User: The surface this binder covers is a patch of helices, strands and loops on a putative bacterial DsrE/DsrF-like family protein.

Target: MNNRRIFLLPLLFLLFTVNYSFAQNTTTSKKMKMLVHITCGPTDPTRAALGFLVAKTALAEGHAVTLFLAGDAATLLRNAELDKVEGVGTGKLREHYEAIVKAGGRFYVSGMSAKARGVTDADLQGKPAEFAMPTVLVQLAAENDRVFTY

Starting binder: MTEEDKILAEFMKRHGGAVSEEDLEFIFKSFLKNKMREAGIDVDHHHHHQFERLLRRLLRRLRRLRRQ

Here is the predicted structure of the unmutated complex.
């Protein structure tokens, strides 16, 4: 009679740990591909930094993230812009950028937007970034599970 | 299939139908540099002449592929 209480306690602990591990694995095992499309630039710093913040957050949660920078956002990977842009409540662009790169995020920059704004290959030096035409944006939207536009 | 063949095939899959001849070098140069960076090759500070020779050779091949 008394030995049943002793064995019951280890079994209940084991069942609790298994359920906890299963719930954690289910929550953390869902990995999605996300596209973050950003169209605002340094003149809308809160929204530009928000786009990077969302990308950083998605990467930290275990998702794969690609960013596509178009329009005025085509300037955001210039070092001067990375250092200068800070959003109200959305943080510093440079800090988000470095976290995105460390977590394996990748960038496309609209080639048309870049040429129009004087953004060149030199601005992409040492960065996981390349220029692309709109067909790449469309392909990314079709290949990804979720699209955020800022 | 060579590594150069793989590079060209990937570019054609991503860009080949939408890139004008005017923009082709600008877009492909950026693509190729990013491929070299992924492989750990510093084409931004070293190997300038070797990179430019590779770029010109691959652009000629790419233009031929686009005409077919």
């Amino acid at each position: 009679m008394n030995n049943r209480r002793i064995f019951l306690l280890p079994l209940l602990f084991l069942l609790f740990t298994v359920n906890y591990s299963f719930a954690q694995n289910t929550t953390t095992s869902k990995k999605m591909k996300m596209l973050v499309h950003i169209t605002c630039g340094p003149t809308d710093p809160t929204r530009a930094a928000l786009g990077f913040l969302v990308a950083k957050t998605a990467l930290a949660e275990g998702h794969a993230v690609t960013l596509f920078l178009a329009g005025d956002a085509a300037t955001l990977l210039r070092n001067a812009e990375l250092d200068k842009v800070e959003g109200v409540g959305t943080g510093k662009l440079r800090e988000h950028y470095e976290a995105i790169v460390k977590a394996g995020g990748r960038f496309y920059v609209s080639g048309m937007s870049a040429k129009a704004r004087g953004v060149t290959d030199a601005d992409l030096q040492g960065k996981p970034a390349e220029f692309a035409m709109p067909t790449v944006l469309v392909q990314l939207a079709a290949e990804n599970d979720r699209v955020f536009t800022y | 299939m060579t590594e150069e063949d793989k590079i060209l095939a990937e570019f054609m899959k991503r860009h080949g139908g939408a890139v004008s001849e005017e923009d082709l070098e600008f877009i492909f140069k950026s693509f190729l540099k990013n491929k070299m960076r992924e492989a750990g090759i510093d084409v931004d500070h070293h190997h300038h002449h070797q990179f430019e020779r590779l770029l010109r050779r691959l652009l000629r091949r790419l233009r031929r592929l686009r005409r077919q």

How do they meet?

Model: The binder's second helix lies across the target's E130 to M133, flanked by salt bridges to target K115, D121 and R106. Its first helix reaches the target's T135, V136 and Q139. All structures and binding effects here come from computation, not measurement. Each candidate is compared with the template, the best design so far.

User: Does K13L with D23V improve recognition of the target?

Model: No, predicted recognition worsens. Binder K13, in the first helix, only grazes target Q139, while D23, in the second, forms a salt bridge with target K115. The candidate has no reliable pose. Removing that charge pair may hurt, but neither edit is isolated.

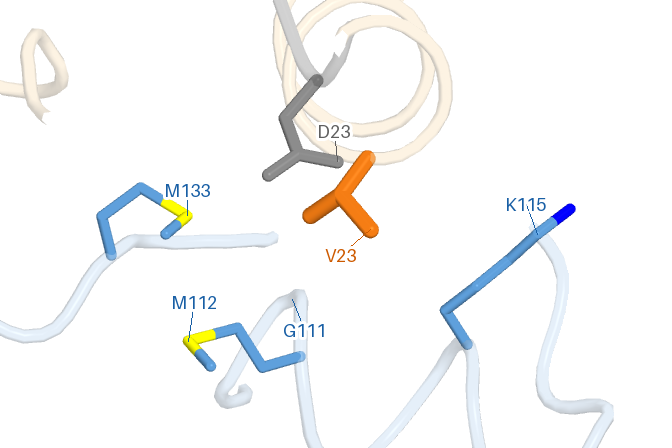
D23V near target G111, M112, K115 and M133, with the old side chain gray, the new one orange and target residues blue. In every panel, a dashed line is a polar contact in that particular model; some don't hold up in repeat predictions, and the text doesn't count them.

User: Does F31V make the binder stick better?

Model: No, it makes predicted binding worse. Binder F31, in the second helix, hardly reaches target E130, yet with valine the complex becomes uncertain. So little contact doesn't explain the loss.

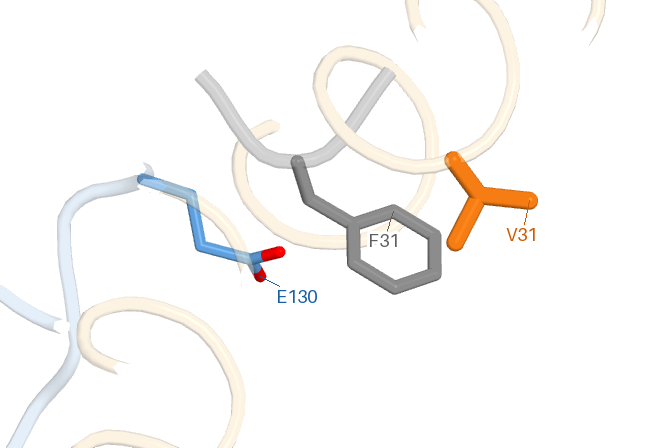
F31V, overlaid on the template's pose, near target E130.

User: Is the H15V and K33E candidate the better binder?

Model: No, it is predicted worse, with no dependable placement. Binder H15 rests on target A132 and V136, and K33 pairs with target D121. Valine shortens the first side chain, and glutamate would face a like charge, so either could be responsible.

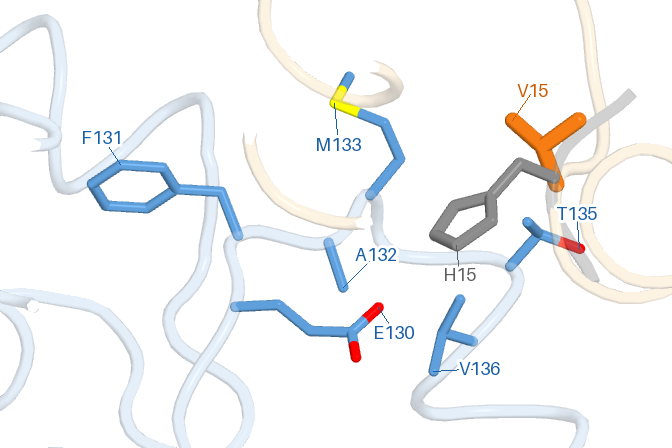
H15V, overlaid on the template's pose, near target A132, M133 and V136.

User: Does F31L improve recognition?

Model: No, modelled recognition worsens and the pose is again unsettled. Leucine stays hydrophobic but fares poorly, like valine. With so little contact to target E130, the ring may instead support the binder's own fold.

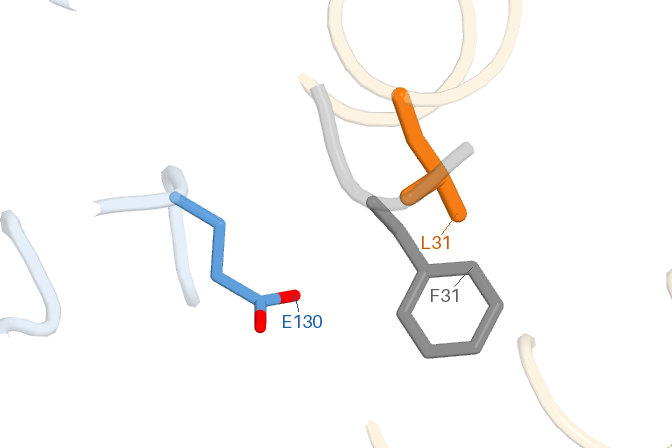
F31L near target E130.

User: Do S30V and N34W help it stick?

Model: No, binding is expected to weaken, and no clear pose emerges. Binder S30 sits against target E130 and F131, hydrogen bonding to the F131 backbone, while N34 hydrogen bonds to E130. Valine lacks the hydroxyl and tryptophan adds considerable bulk, though their effects can't be separated.

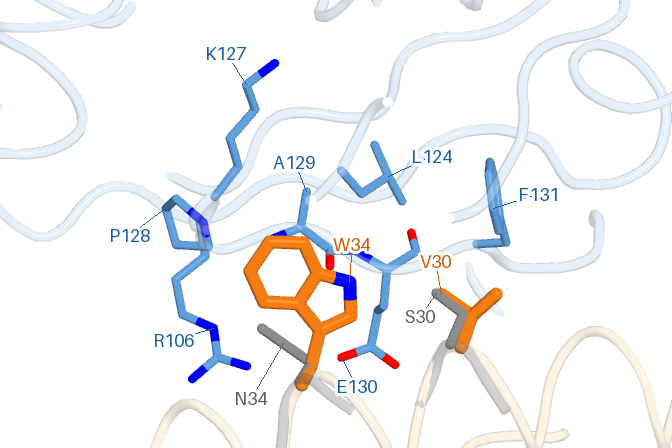
S30V and N34W, overlaid on the template's pose, near target P128, E130 and F131.

User: Is D23E with S30H the better binder?

Model: No, it is predicted worse, and its position on the target is uncertain. Glutamate keeps the charge that pairs with target K115 but changes its reach. Histidine may crowd the target strand where serine bonds to F131, although neither edit is tested alone.

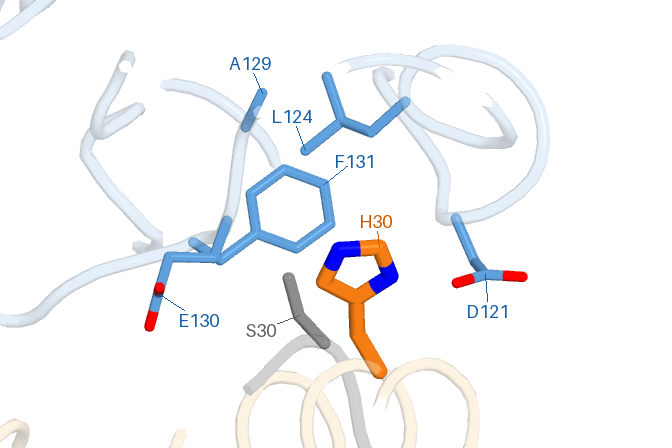
S30H near target A129, E130 and F131.

User: Does I27A improve recognition?

Model: No, computed recognition declines. Binder I27, in the second helix, covers target F131, A132 and M133. The alanine candidate has no trustworthy pose, plausibly because a methyl group leaves that nonpolar patch underfilled.

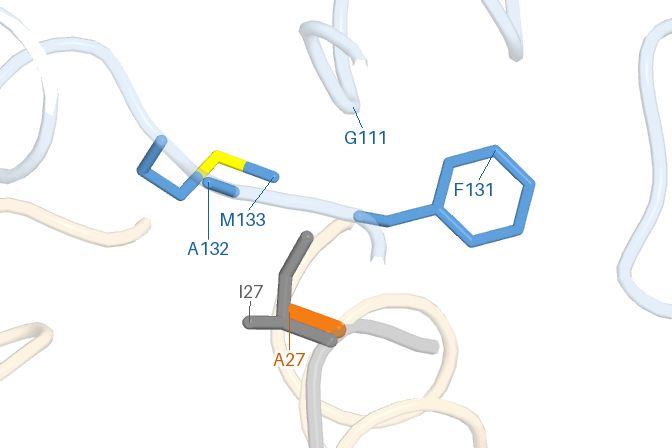
I27A near target F131, A132 and M133.

User: Does N34F make it stick better?

Model: No, predicted binding is worse, with no well-defined pose. Phenylalanine cannot make binder N34's hydrogen bond to target E130, and its rigid ring may fit poorly against this strand.

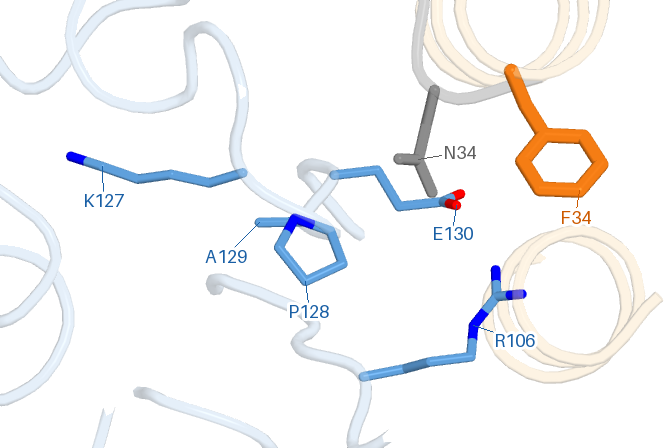
N34F, overlaid on the template's pose, near target P128, A129 and E130.

User: Is K33R the better binder?

Model: Yes, it is predicted far better. Like lysine, the arginine packs against target D121 and forms a salt bridge, but it also reaches target Q125. Binder R37 gains contact with target K127 and P128. The broad guanidinium group may seat this end of the helix against the loop. This candidate becomes the template.

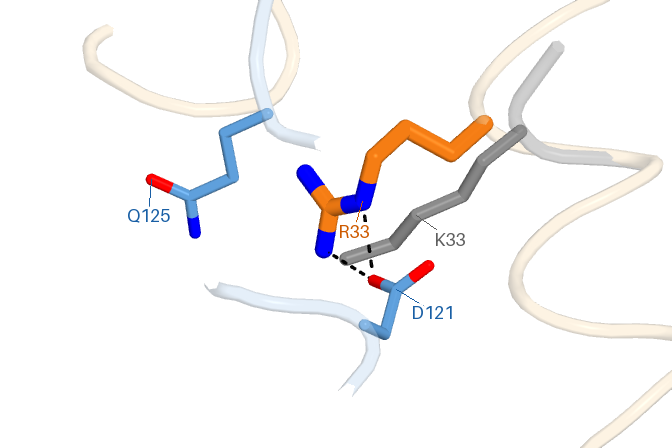
K33R near target D121 and Q125.

User: Does R14Y improve recognition?

Model: No, predicted recognition is essentially unaffected. In this template, binder R14 pairs with target E130 but also lies near the positive R106. Tyrosine only brushes target T135, V136, Q139 and E143, while binder H15 gains a hydrogen bond to E130 and contact with V136. These changes may cancel. The template keeps R14.

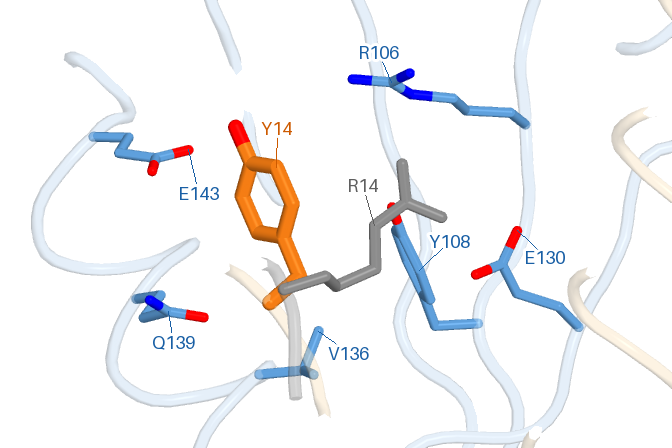
R14Y near target R106, E130, V136 and Q139.

User: Do K29R and N34M make it stick better?

Model: Yes, they improve predicted binding. Binder R29 lies against target D121, as the lysine does. M34 gives up the hydrogen bond to target E130 but packs along P128, A129 and E130, while binder R37 loses touch with target K127. A flexible chain may fit where phenylalanine doesn't, though the credit belongs to the pair. Both enter the template.

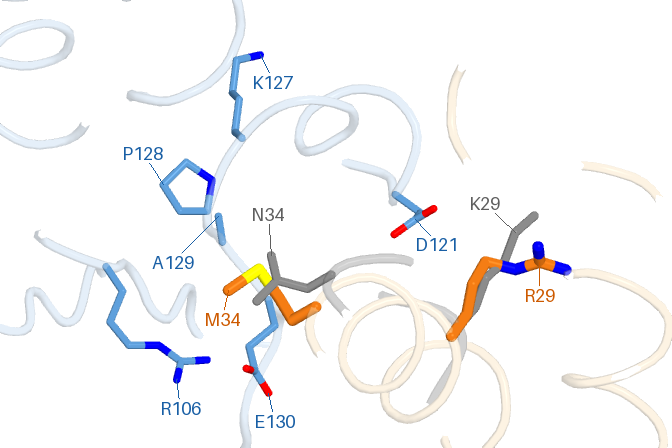
K29R and N34M near target D121, P128, A129 and E130.

User: Is H15N the better binder?

Model: No, it is predicted far worse. Binder H15 rests on target A132, and with asparagine no convincing pose remains. The smaller amide may cover this nonpolar spot poorly, though that contact alone hardly explains so large a drop.

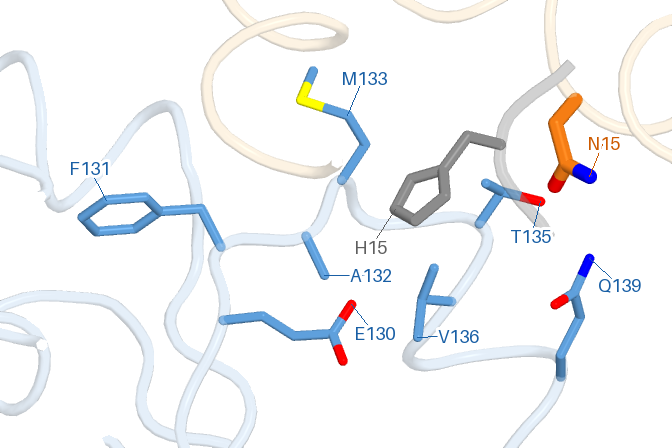
H15N, overlaid on the template's pose, near target A132, M133 and V136.

User: Does E22I improve recognition?

Model: No, modelled recognition worsens. Both side chains, early in the binder's second helix, only skim target K115, and binder R37 regains target K127. The contacts don't explain the decline, but losing a negative charge near the lysine may contribute.

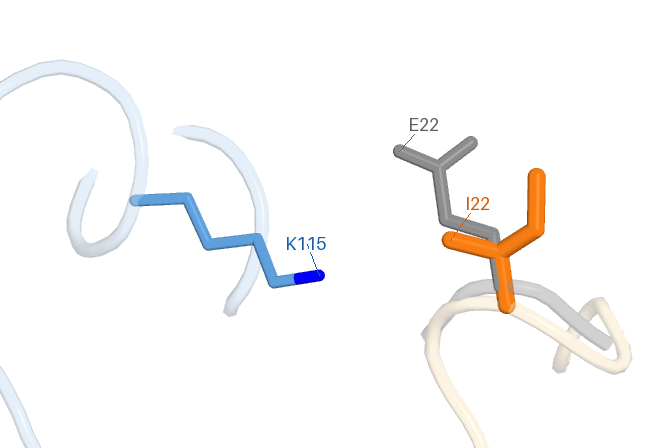
E22I near target K115.

User: Does I27Y help it stick?

Model: Yes, predicted binding improves. In this template, binder I27 touches target F131 and M133, and tyrosine adds G111 and A132. Binder A18 shifts from target T135 to M133, and R33 loses its packing and backbone hydrogen bond with target L124. Fuller coverage of the patch seems to outweigh that, consistent with alanine's poor showing. Y27 joins the template.

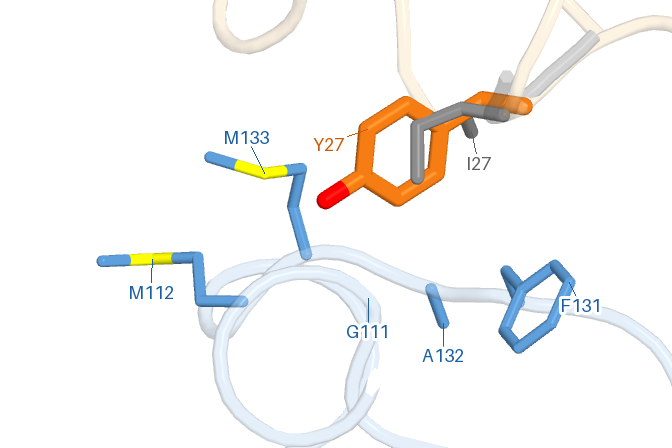
I27Y near target G111, F131, A132 and M133.

User: Is H15Y the better binder?

Model: No, it is predicted comparable. Tyrosine trades histidine's contact with target A132 for M133, T135 and V136, and binder V19 also reaches M133. Considering the valine and asparagine candidates, a ring may be what suits this position. H15 stays.

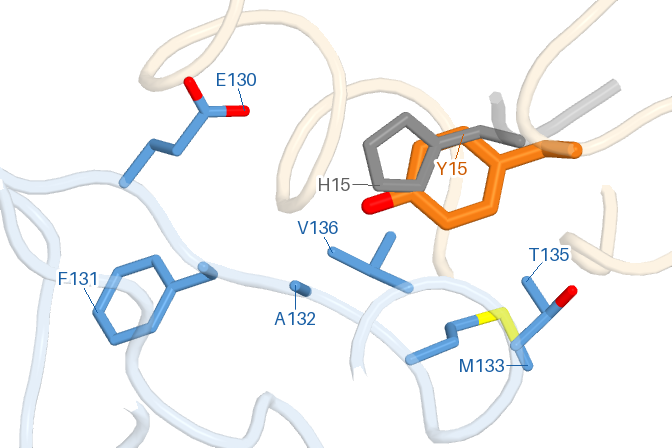
H15Y near target A132, M133, T135 and V136.

User: Does F26Q with R37Y improve recognition?

Model: No, predicted recognition worsens sharply. Binder F26 nestles against target G111, K115 and F131. Glutamine keeps F131 but turns toward T120 and D121, bonding to the D121 backbone. Y37 touches target P128, as arginine does. Binder V19 gains target M133, E22 and D23 make new contacts with K115, and R14 loses its backbone bond to Q139. Vacating the ring's site is a likely cost, though it isn't isolated.

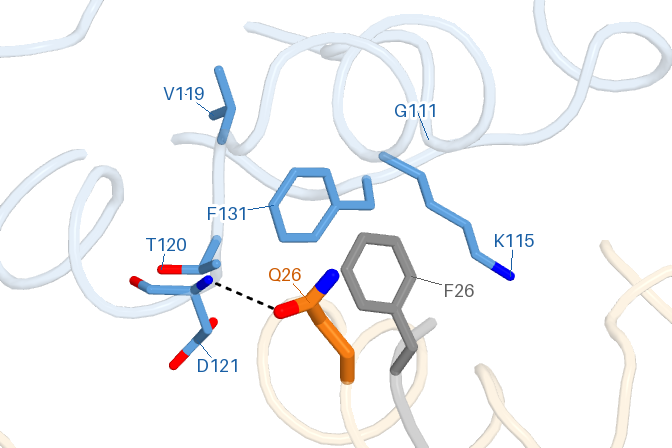
F26Q near target G111, K115, D121 and F131.

User: Does F26Q with E38R make it stick better?

Model: No, computed binding is much worse. Q26 and the surrounding contacts shift in the same way, and binder R38 replaces a salt bridge to target R106 with a like-charge encounter. Two large losses sharing F26Q point toward the phenylalanine, but repulsion may add to this one.

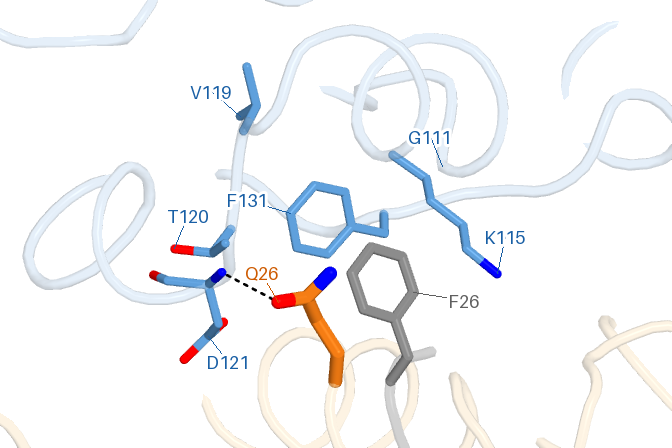
F26Q near target K115, T120, D121 and F131.

User: Is F26L with Y27N the better binder?

Model: No, it is predicted far worse. Binder L26 touches target D121 and F131 but leaves G111 and K115, while N27 scarcely reaches F131, A132 and M133. Binder A18 regains target T135 and E22 pairs with K115, without making up the loss. Removing both rings probably uncovers the center of the interface.

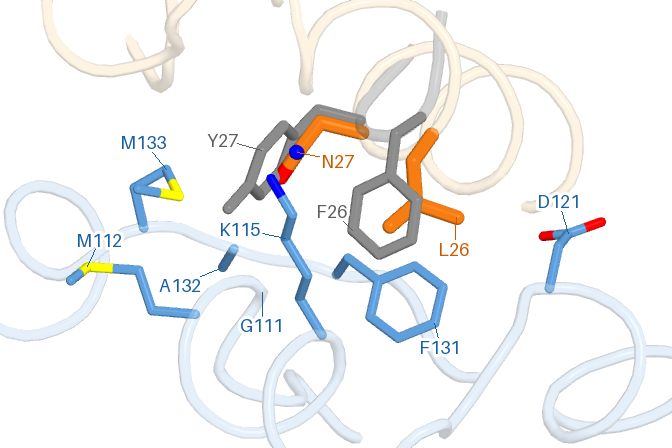
F26L and Y27N near target G111, F131, A132 and M133.

User: Which design comes out best overall?

Model: The template carrying I27Y, K29R, K33R and N34M, which has a confidently modelled interface and is predicted to bind far better than the start.

Its sequence: MTEEDKILAEFMKRHGGAVSEEDLEFYFRSFLRMKMREAGIDVDHHHHHQFERLLRRLLRRLRRLRRQ

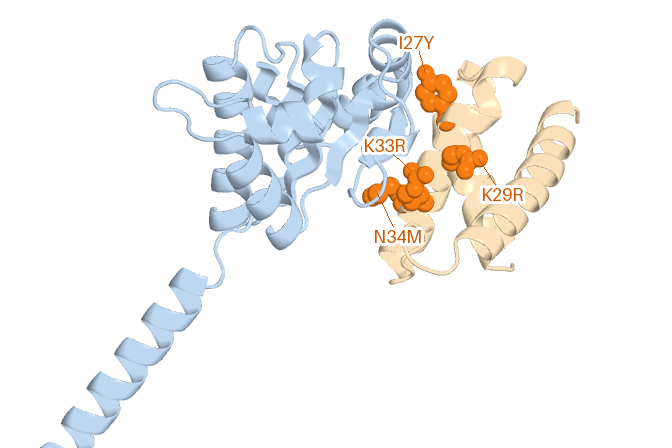
The whole final complex, with the target pale blue, the binder pale orange and side chains that differ from the start as orange spheres.

User: What does this target want from a binder?

Model: The predictions favor aromatic rings at binder positions 26 and 27, covering target G111, K115 and F131 to M133. They favor arginine at 33, pairing with target D121 and reaching Q125, and the combination of R29 beside D121 with a flexible M34 along P128 to E130. Position 15 accepts histidine or tyrosine.

They also favor keeping the small S30 against the target's F131 backbone, and acidic D23 and E38 opposite target K115 and R106, though these are only edited in pairs. Binder E22 and F31 are worth keeping despite their slight contact. The predictions argue against shrinking positions 15, 26 or 27, putting a rigid ring at 34, or placing like charges opposite target D121 and R106.